Antibody variants against ubiquitin-like protein 5

The surface of ubiquitin-like protein 5 covered by this antibody Fv centres on a loop bearing a tryptophan and a tyrosine side by side. It extends over neighbouring strands and a helical stretch, with charged side chains scattered among the aromatic and aliphatic ones.

Target sequence: MIEVVCNDRLGKKVLVKCNTDDTIGDLKKLIAAQTGTHWNKIVLKKWYTIFKDHVSLGDYEIHDGMNLELYYQ

Starting antibody: VH: EVQLVQSGAEVKKPGSSVKVSCKASGGSFSPAIYSWVRQAPGQGLEWMGGIIVFLDTANYAQKFQGRVTITADESTSTAYMELSSLRSEDTAVYYCARRPLKGLDSYFDSWGQGTLVTVSS VL: NFMLTQPHSVSESPGKTVTISCTRSSGSIDVSDVYWYQQRPGSAPTTVIYRDDERPSGVPDRFSGSIDSSSNSASLTISGLKTEDEADYYCQSNESVTTEPVFGGGTKLTVL

In silico complex, binder last:
Amino acid sequence: MIEVVCNDRLGKKVLVKCNTDDTIGDLKKLIAAQTGTHWNKIVLKKWYTIFKDHVSLGDYEIHDGMNLELYYQ
Amino acid sequence: EVQLVQSGAEVKKPGSSVKVSCKASGGSFSPAIYSWVRQAPGQGLEWMGGIIVFLDTANYAQKFQGRVTITADESTSTAYMELSSLRSEDTAVYYCARRPLKGLDSYFDSWGQGTLVTVSS
Amino acid sequence: NFMLTQPHSVSESPGKTVTISCTRSSGSIDVSDVYWYQQRPGSAPTTVIYRDDERPSGVPDRFSGSIDSSSNSASLTISGLKTEDEADYYCQSNESVTTEPVFGGGTKLTVL
């Protein structure tokens, strides 16, 4: 169980508890539940990386407290 | 289309510092990453670092950590890179590059013309 | 960190096809997107491929990108070669932990 910090362009933080075995798609669905957004409208990035839906958080080496960038399509 | 115009060429002595500017025009300054990539004569491209403007957050390549400072000024739509403790191997063309952060079509869509920094003893 | 290895140079005649390889030394090529840049002499780079196989607007469709997971590599293919394609070409992918860009060493394409 880790907690990920998703930052939107307006400076709002979405704090999400998840597992390293979860996929990016799973994380998007958790964010969608908290924000009332459709998960397929969510894009997660960190700097130059656009995270792919089917890749696990662990495969990206996403760790507890890590900041991700949250964008909406 | 965003245009990036960099400050002019510089000749520097070892041990000094250089600050290169990169002014954006013709579009939104943010949300974007403004990145600095250098190229020594006859060599390839080397990423130095970048700044996410709306987060005011800079990140640096390990090689340059402690010697490089990257900043941005939203009021002037200008990004800056300062490299300290210059050595002869820092002689290179320094490029700024813009990567928009919106959507999935995010790539380096604008490059500055480059700034030659020559470090000679 | 990982390295991206490209051939130092390639050459081919106008109208022919070349493929420039980009092999990742560690970690899977599939985890991060691959980008390709063209740099003509005396000019800044420009992006010719993003997200493995997408073209920016204005890039001719004779430029294509691909991924080969089994060899842990990416490729840039240029068909119908023109003399204006003579340039240096760089691949780029991202480090998984720091997400920082890593460029390949570059390939000089000569069109004879």

Nothing here has been tested at the bench: the structures and all effects on binding are a model's predictions. Residues are numbered sequentially along each chain, without an antibody numbering scheme. Each candidate is made from, and compared with, the incumbent, meaning the best design so far.

1. What does D to T at light-chain position 33, in CDR-L1, do? Prediction: The substitution is predicted to be damaging. The aspartate forms a salt bridge with target K52, which neutral threonine cannot replace. The candidate cannot be placed reliably on the target, so the lost charge is only a likely explanation. The starting design remains the incumbent.

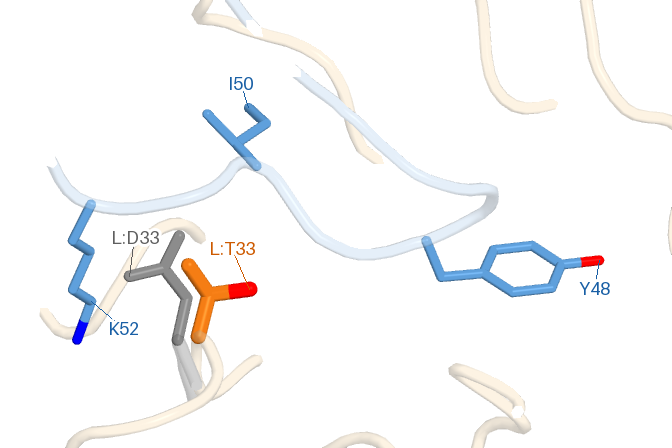
Light-chain D to T at position 33 beside target Y48, I50 and K52, with the old side chain gray, the new one orange and target residues blue. Dashes in these pictures mark polar contacts in a single prediction; some don't hold up in repeat predictions, and the text doesn't count them.

2. How does F to Y at heavy-chain position 108, in CDR-H3, fare? Prediction: Predicted affinity is lower, and phenylalanine stays. Its ring rests against target Y48. Tyrosine adds a hydroxyl that may lack room or a hydrogen-bond partner here, though the modelled complex is too uncertain to show this.

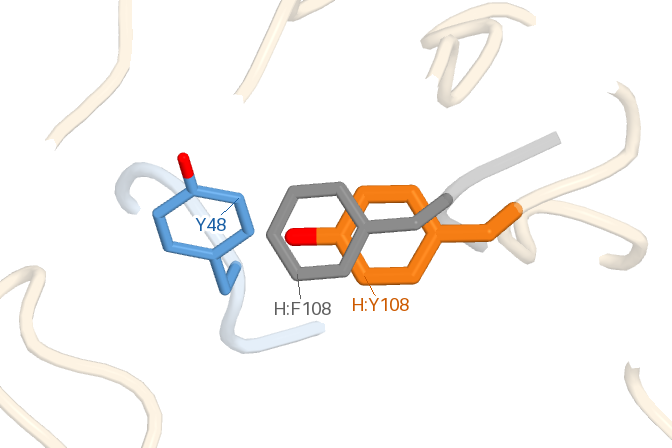
Heavy-chain F to Y at position 108, with target Y48.

3. What follows from N to F at heavy-chain position 59 together with L to S at heavy-chain position 104? Prediction: The pair is predicted to destabilize the complex and is dropped. In the incumbent, the CDR-H2 asparagine lies against target W47 and the CDR-H3 leucine against target V43. Phenylalanine might crowd the first site, or small, polar serine might leave the second uncovered. With no dependable binding arrangement, neither can be singled out.

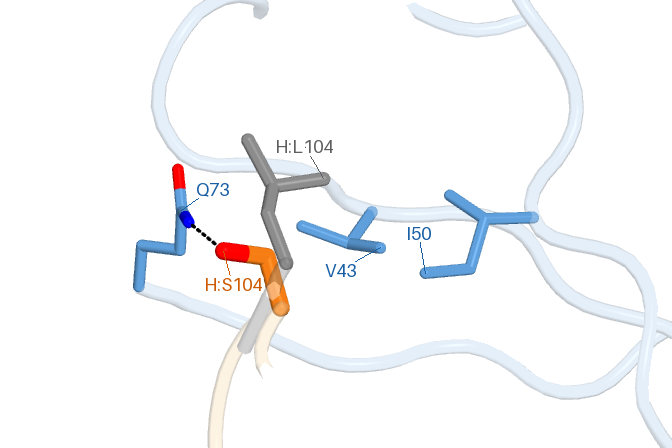
Heavy-chain L to S at position 104, with target V43, I50 and Q73.

4. What is the effect of I to M at heavy-chain position 52, in CDR-H2? Prediction: Predicted affinity is much higher, and this candidate becomes the incumbent. Isoleucine contacts target W47, whereas methionine keeps that contact and also reaches target E69. Its longer, unbranched side chain probably follows the surface better. The gain comes even though heavy-chain F54 loses contact with target Y71 and heavy-chain L101 loses its backbone hydrogen bond to target K45.

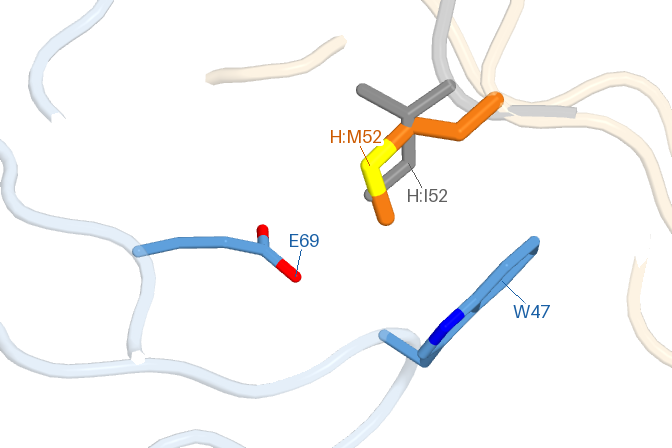
Heavy-chain I to M at position 52, with target W47 and E69.

5. What happens with T to V at light-chain position 99, in CDR-L3? Prediction: This is predicted to be damaging, so threonine is retained. Threonine sits against target K46 and T49 and hydrogen-bonds to the backbone of that lysine. Valine, similar in shape but without a hydroxyl, touches target K46 and W47 instead. Its nonpolar contacts apparently do not make up for what threonine provides.

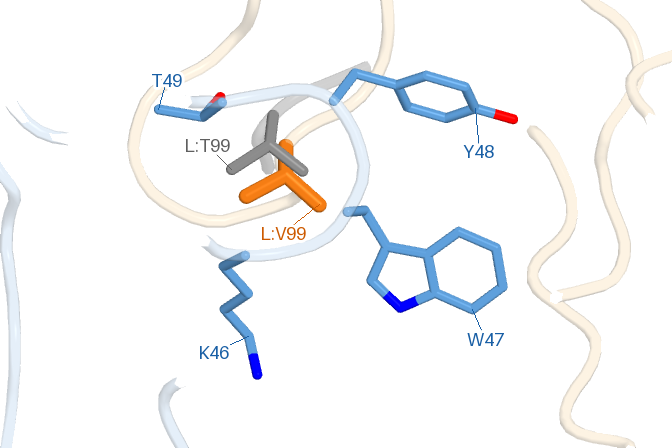
Light-chain T to V at position 99, with target K46, W47, Y48 and T49.

6. How does S to Y at light-chain position 32, in CDR-L1, compare? Prediction: The substitution is predicted to be advantageous and is carried forward. Serine only grazes target T49 and K52. Tyrosine settles against target T49 and Y60, and neighbouring light-chain V31 gains contact with target V55. The large ring seems to fill space that serine leaves open.

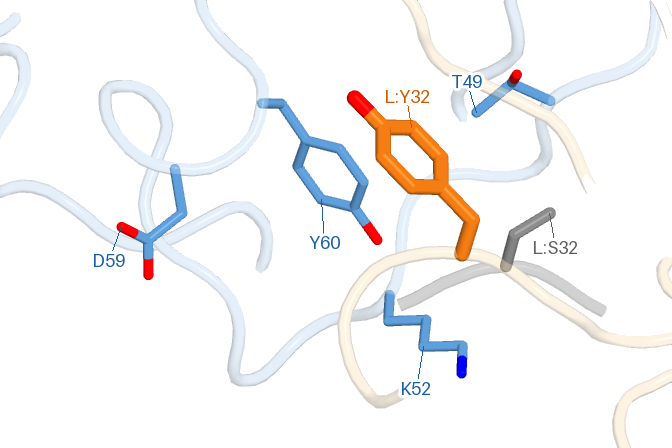
Light-chain S to Y at position 32, with target T49, K52, D59 and Y60.

7. What about M to L at heavy-chain position 52 with L to I at heavy-chain position 104? Prediction: Predicted affinity is far lower, and the incumbent stands. Leucine at 52 still meets target W47 but lacks methionine's contact with target E69, while isoleucine at 104 preserves the contact with target V43. Lost reach at 52 would agree with candidate 4, but the altered branching at 104 may also contribute.

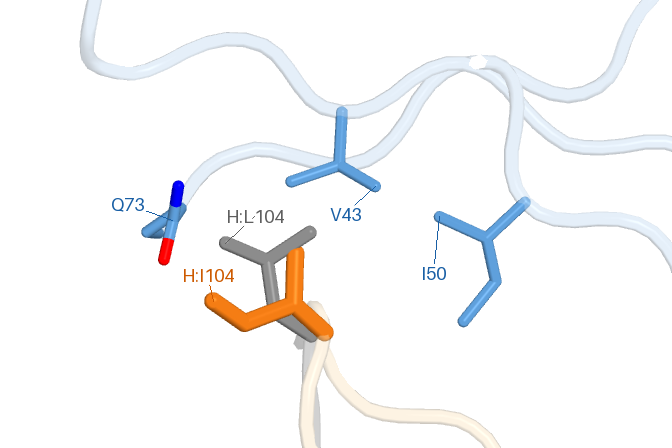
Heavy-chain L to I at position 104, with target V43, I50 and Q73.

8. What does N to A at light-chain position 94, in CDR-L3, do? Prediction: It is predicted to destabilize the complex severely and is not kept. Asparagine lies against target Y48 and hydrogen-bonds to its backbone, whereas alanine makes no lasting target contact. Heavy-chain W47 also loses its hydrogen bond to target Y48, although light-chain V97 gains contact with target Y60. The site probably needs a polar side chain long enough to reach the target loop.

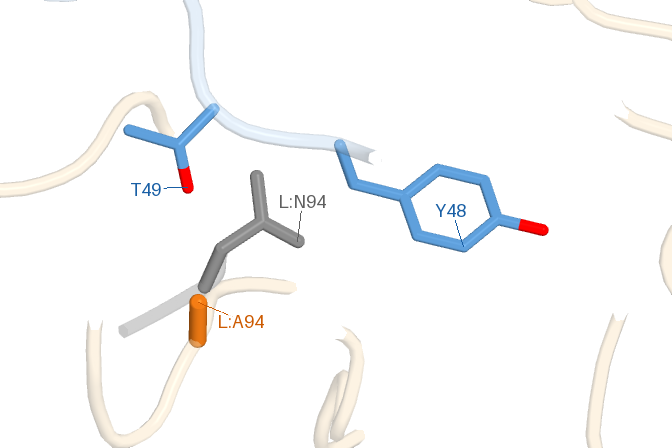
Light-chain N to A at position 94, with target Y48 and T49.

9. How does V to W at light-chain position 31, in CDR-L1, fare? Prediction: The substitution is predicted to be highly damaging, so valine stays. Valine nestles against target V55 and Y60. Tryptophan keeps the V55 contact and the backbone hydrogen bond to Y60, but its packing shifts from Y60 to target D59. Elsewhere, heavy-chain S106 meets target I50 and heavy-chain W47 loses its hydrogen bond to target Y48, suggesting that the bulky ring disturbs the wider fit.

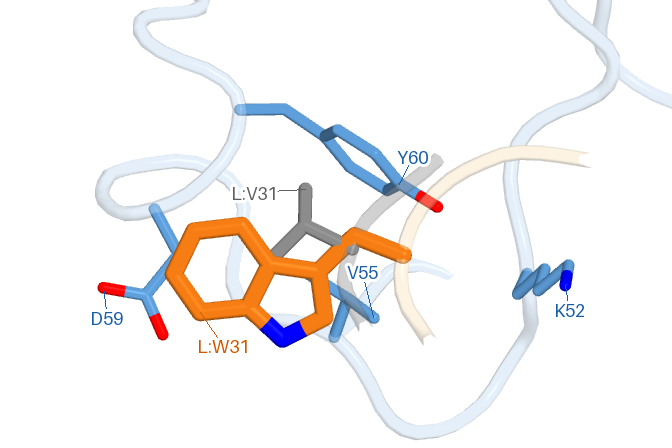
Light-chain V to W at position 31, with target K52, V55, D59 and Y60.

10. What comes of N to S at light-chain position 94? Prediction: Predicted affinity is much lower, leaving the incumbent unchanged. Serine gives up asparagine's packing and hydrogen bond with target Y48 and finds no stable partner on the target. Light-chain V31 loses target V55, while light-chain V97 gains target Y60. Polarity alone seems insufficient when the side chain is this short.

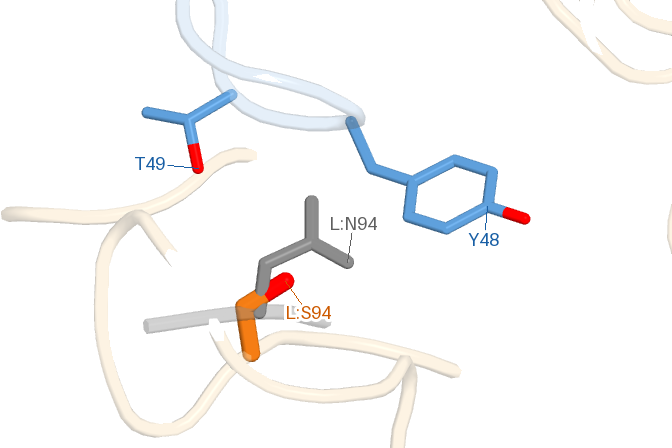
Light-chain N to S at position 94, with target Y48 and T49.

11. What is the effect of I to P at heavy-chain position 51, in CDR-H2? Prediction: Proline is predicted to destabilize the complex greatly and is discarded. Isoleucine only brushes target W47, so direct contacts do not explain the result, and the candidate has no trustworthy placement. Proline restricts the backbone and removes its amide hydrogen, which may distort the segment carrying heavy-chain M52.

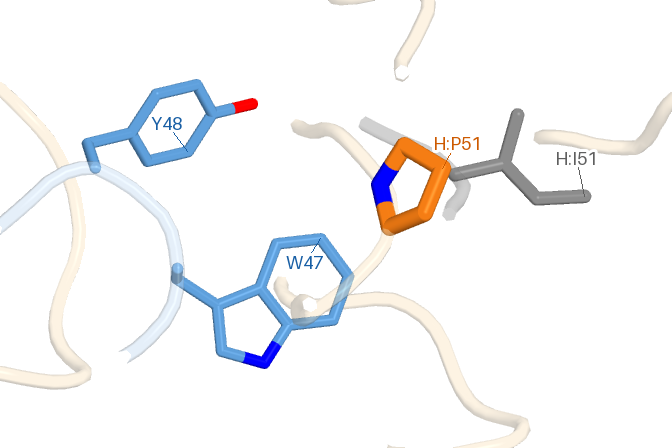
Heavy-chain I to P at position 51, laid onto the earlier design's pose, with target W47 and Y48.

12. What happens with V to A at light-chain position 97, in CDR-L3? Prediction: The substitution is predicted to be tolerated, without displacing the incumbent. Valine rests on target E61, which alanine hardly reaches. Meanwhile light-chain R51 gains contact with target I50, and heavy-chain R99 comes near the similarly charged target K45. Either valine's contact contributes little or these changes offset one another.

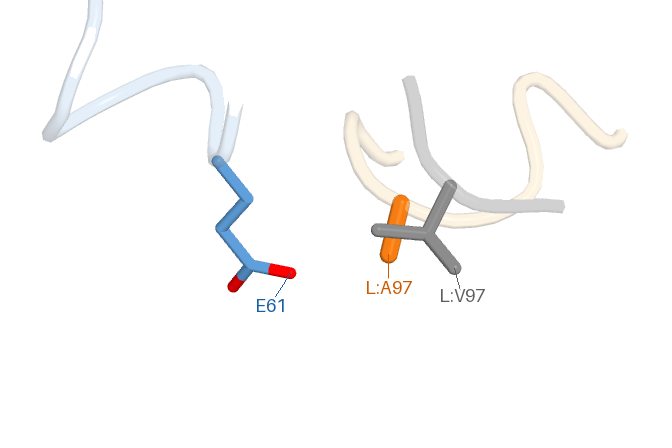
Light-chain V to A at position 97, with target E61.

13. What follows from P to D at heavy-chain position 31 together with K to E at heavy-chain position 102? Prediction: The pair is predicted to stabilize the complex, and both substitutions enter the incumbent. Beforehand, the CDR-H1 proline scarcely meets target R9, and the CDR-H3 lysine puts a positive charge near that arginine. Aspartate and glutamate each form a salt bridge with it. The glutamate also lies against target Y71, and heavy-chain L101 gains contact with target R9. Replacing repulsion with attraction is the likely benefit, though the share of each substitution is unknown.

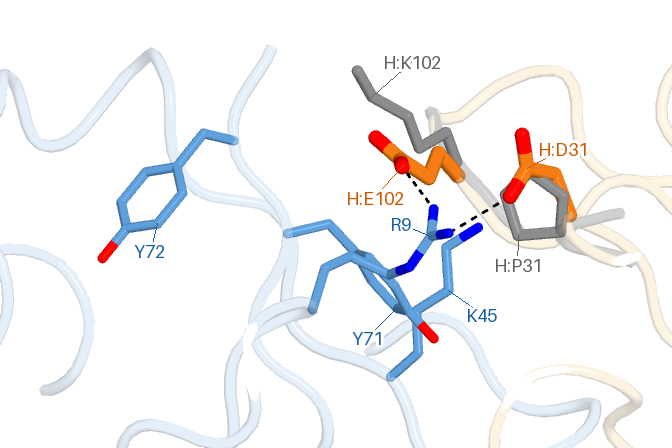
Heavy-chain K to E at position 102 and P to D at position 31, with target R9, K45, Y71 and Y72.

14. How does F to L at heavy-chain position 108 with N to D at light-chain position 94 compare? Prediction: Predicted affinity is about the same, and neither is adopted. Both positions lose their contacts with target Y48, but aspartate keeps a hydrogen bond to target T49 that asparagine makes in this incumbent. Hydrogen bonding to target Y48 passes from heavy-chain S35 and W47 to heavy-chain N59, and heavy-chain T57 meets target W47. This rearrangement may compensate, and aspartate, unlike alanine or serine, preserves asparagine's size.

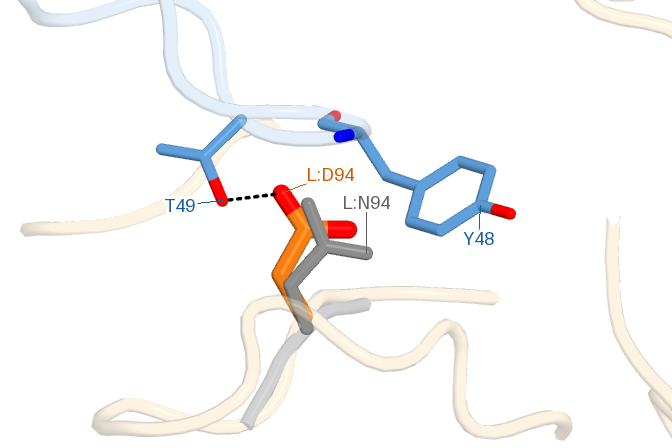
Light-chain N to D at position 94, with target Y48 and T49.

15. What does T to L at heavy-chain position 57, in CDR-H2, do? Prediction: It is predicted to be neutral, so threonine remains. Leucine turns a glancing touch on target W47 into steady packing. Heavy-chain I33, M52 and N59 already contact that tryptophan, which may leave little to gain from further cover.

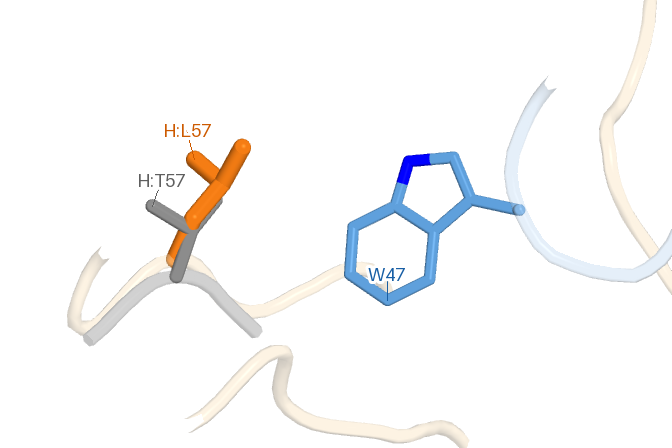
Heavy-chain T to L at position 57, with target W47.

16. What about S to T at heavy-chain position 35, in CDR-H1? Prediction: Threonine is predicted to be tolerated, and the incumbent keeps serine. Both residues touch target Y48 and hydrogen-bond to it. The hydroxyl is conserved, and the extra methyl group appears to fit without adding anything useful.

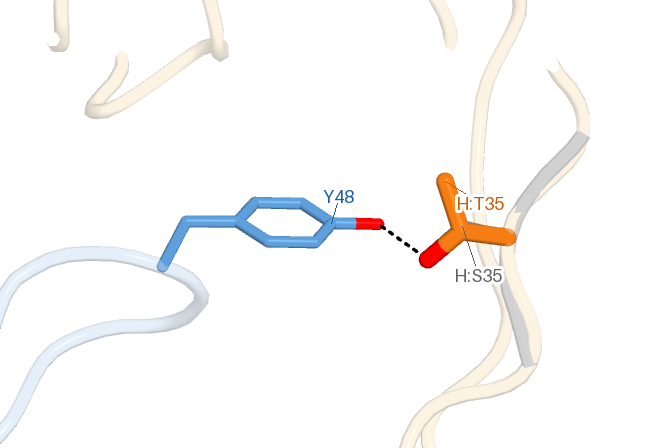
Heavy-chain S to T at position 35, with target Y48.

17. How does N to H at heavy-chain position 59, in CDR-H2, fare? Prediction: Predicted affinity is essentially unchanged, and asparagine stays. Histidine lies against target W47 just as asparagine does, so a compact polar ring seems able to stand in for the amide.

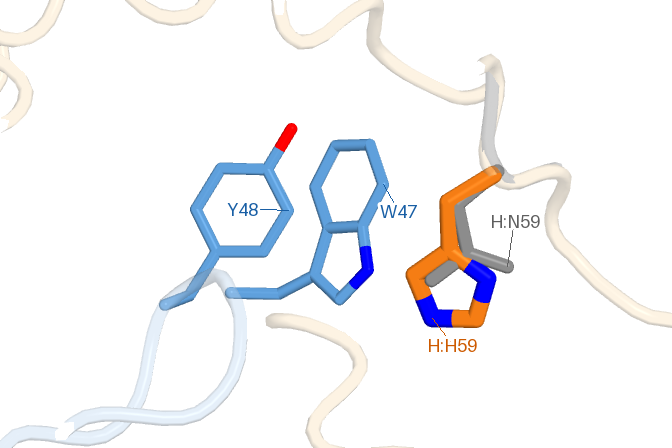
Heavy-chain N to H at position 59, with target W47 and Y48.

18. What comes of R to A at heavy-chain position 99 with E to K at light-chain position 54? Prediction: The pair is predicted to be tolerated but is not carried forward. Alanine gives up the CDR-H3 arginine's packing against target Y48 and its hydrogen bond to that residue's backbone. Position 54, in CDR-L2, has no persistent target contact either way, while light-chain R51 gains contact with target I50. The arginine may matter less than its contacts suggest, or the other changes may mask its loss.

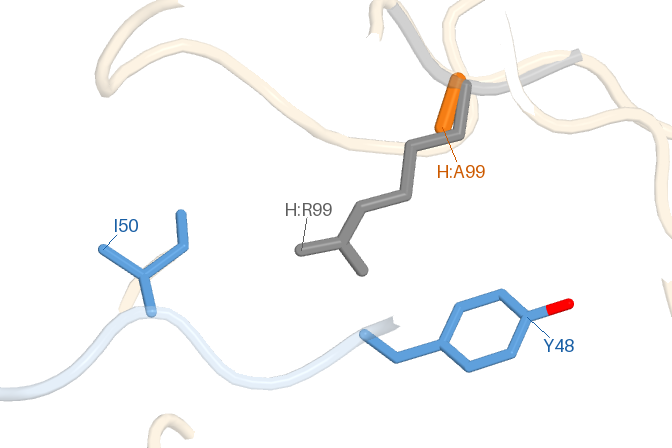
Heavy-chain R to A at position 99, with target Y48 and I50.

The best design overall is candidate 13, whose predicted affinity is far higher than that of the start and whose interface is modelled with confidence. It carries heavy-chain P to D at position 31, I to M at position 52 and K to E at position 102, plus light-chain S to Y at position 32.

Final antibody: VH: EVQLVQSGAEVKKPGSSVKVSCKASGGSFSDAIYSWVRQAPGQGLEWMGGIMVFLDTANYAQKFQGRVTITADESTSTAYMELSSLRSEDTAVYYCARRPLEGLDSYFDSWGQGTLVTVSS VL: NFMLTQPHSVSESPGKTVTISCTRSSGSIDVYDVYWYQQRPGSAPTTVIYRDDERPSGVPDRFSGSIDSSSNSASLTISGLKTEDEADYYCQSNESVTTEPVFGGGTKLTVL

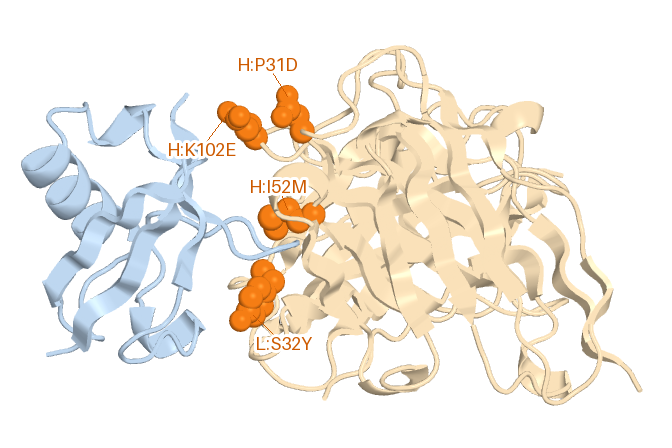
The whole final complex, with the target pale blue, the antibody pale orange and the side chains that differ from the start as orange spheres.

What does this target want from a binder? The predictions favor a close fit around target W47 and Y48. Long, flexible methionine at heavy-chain position 52 spans target W47 and E69. Target Y48 is surrounded by heavy-chain I33, S35, W47, R99 and F108 and light-chain N94 and P101, and a polar side chain of asparagine's size is preferred at light-chain position 94. Beside target Y60, the favored light-chain residues are compact valine at position 31 and aromatic tyrosine at position 32. The target's basic residues are best met by acids: heavy-chain positions 31 and 102, taken together, for target R9, and light-chain position 33, alongside light-chain D52, for target K52.

The predictions disfavor shortening light-chain N94, removing the charge of light-chain D33 or the hydroxyl of light-chain T99, and placing tryptophan at light-chain position 31. In the heavy chain they disfavor proline at position 51, tyrosine at position 108 and both pairs that replace L104. The substitutions tried singly at heavy-chain positions 35, 57 and 59 and light-chain position 97 leave predicted affinity about level, so these sites offer some latitude, and an added contact need not bring a gain.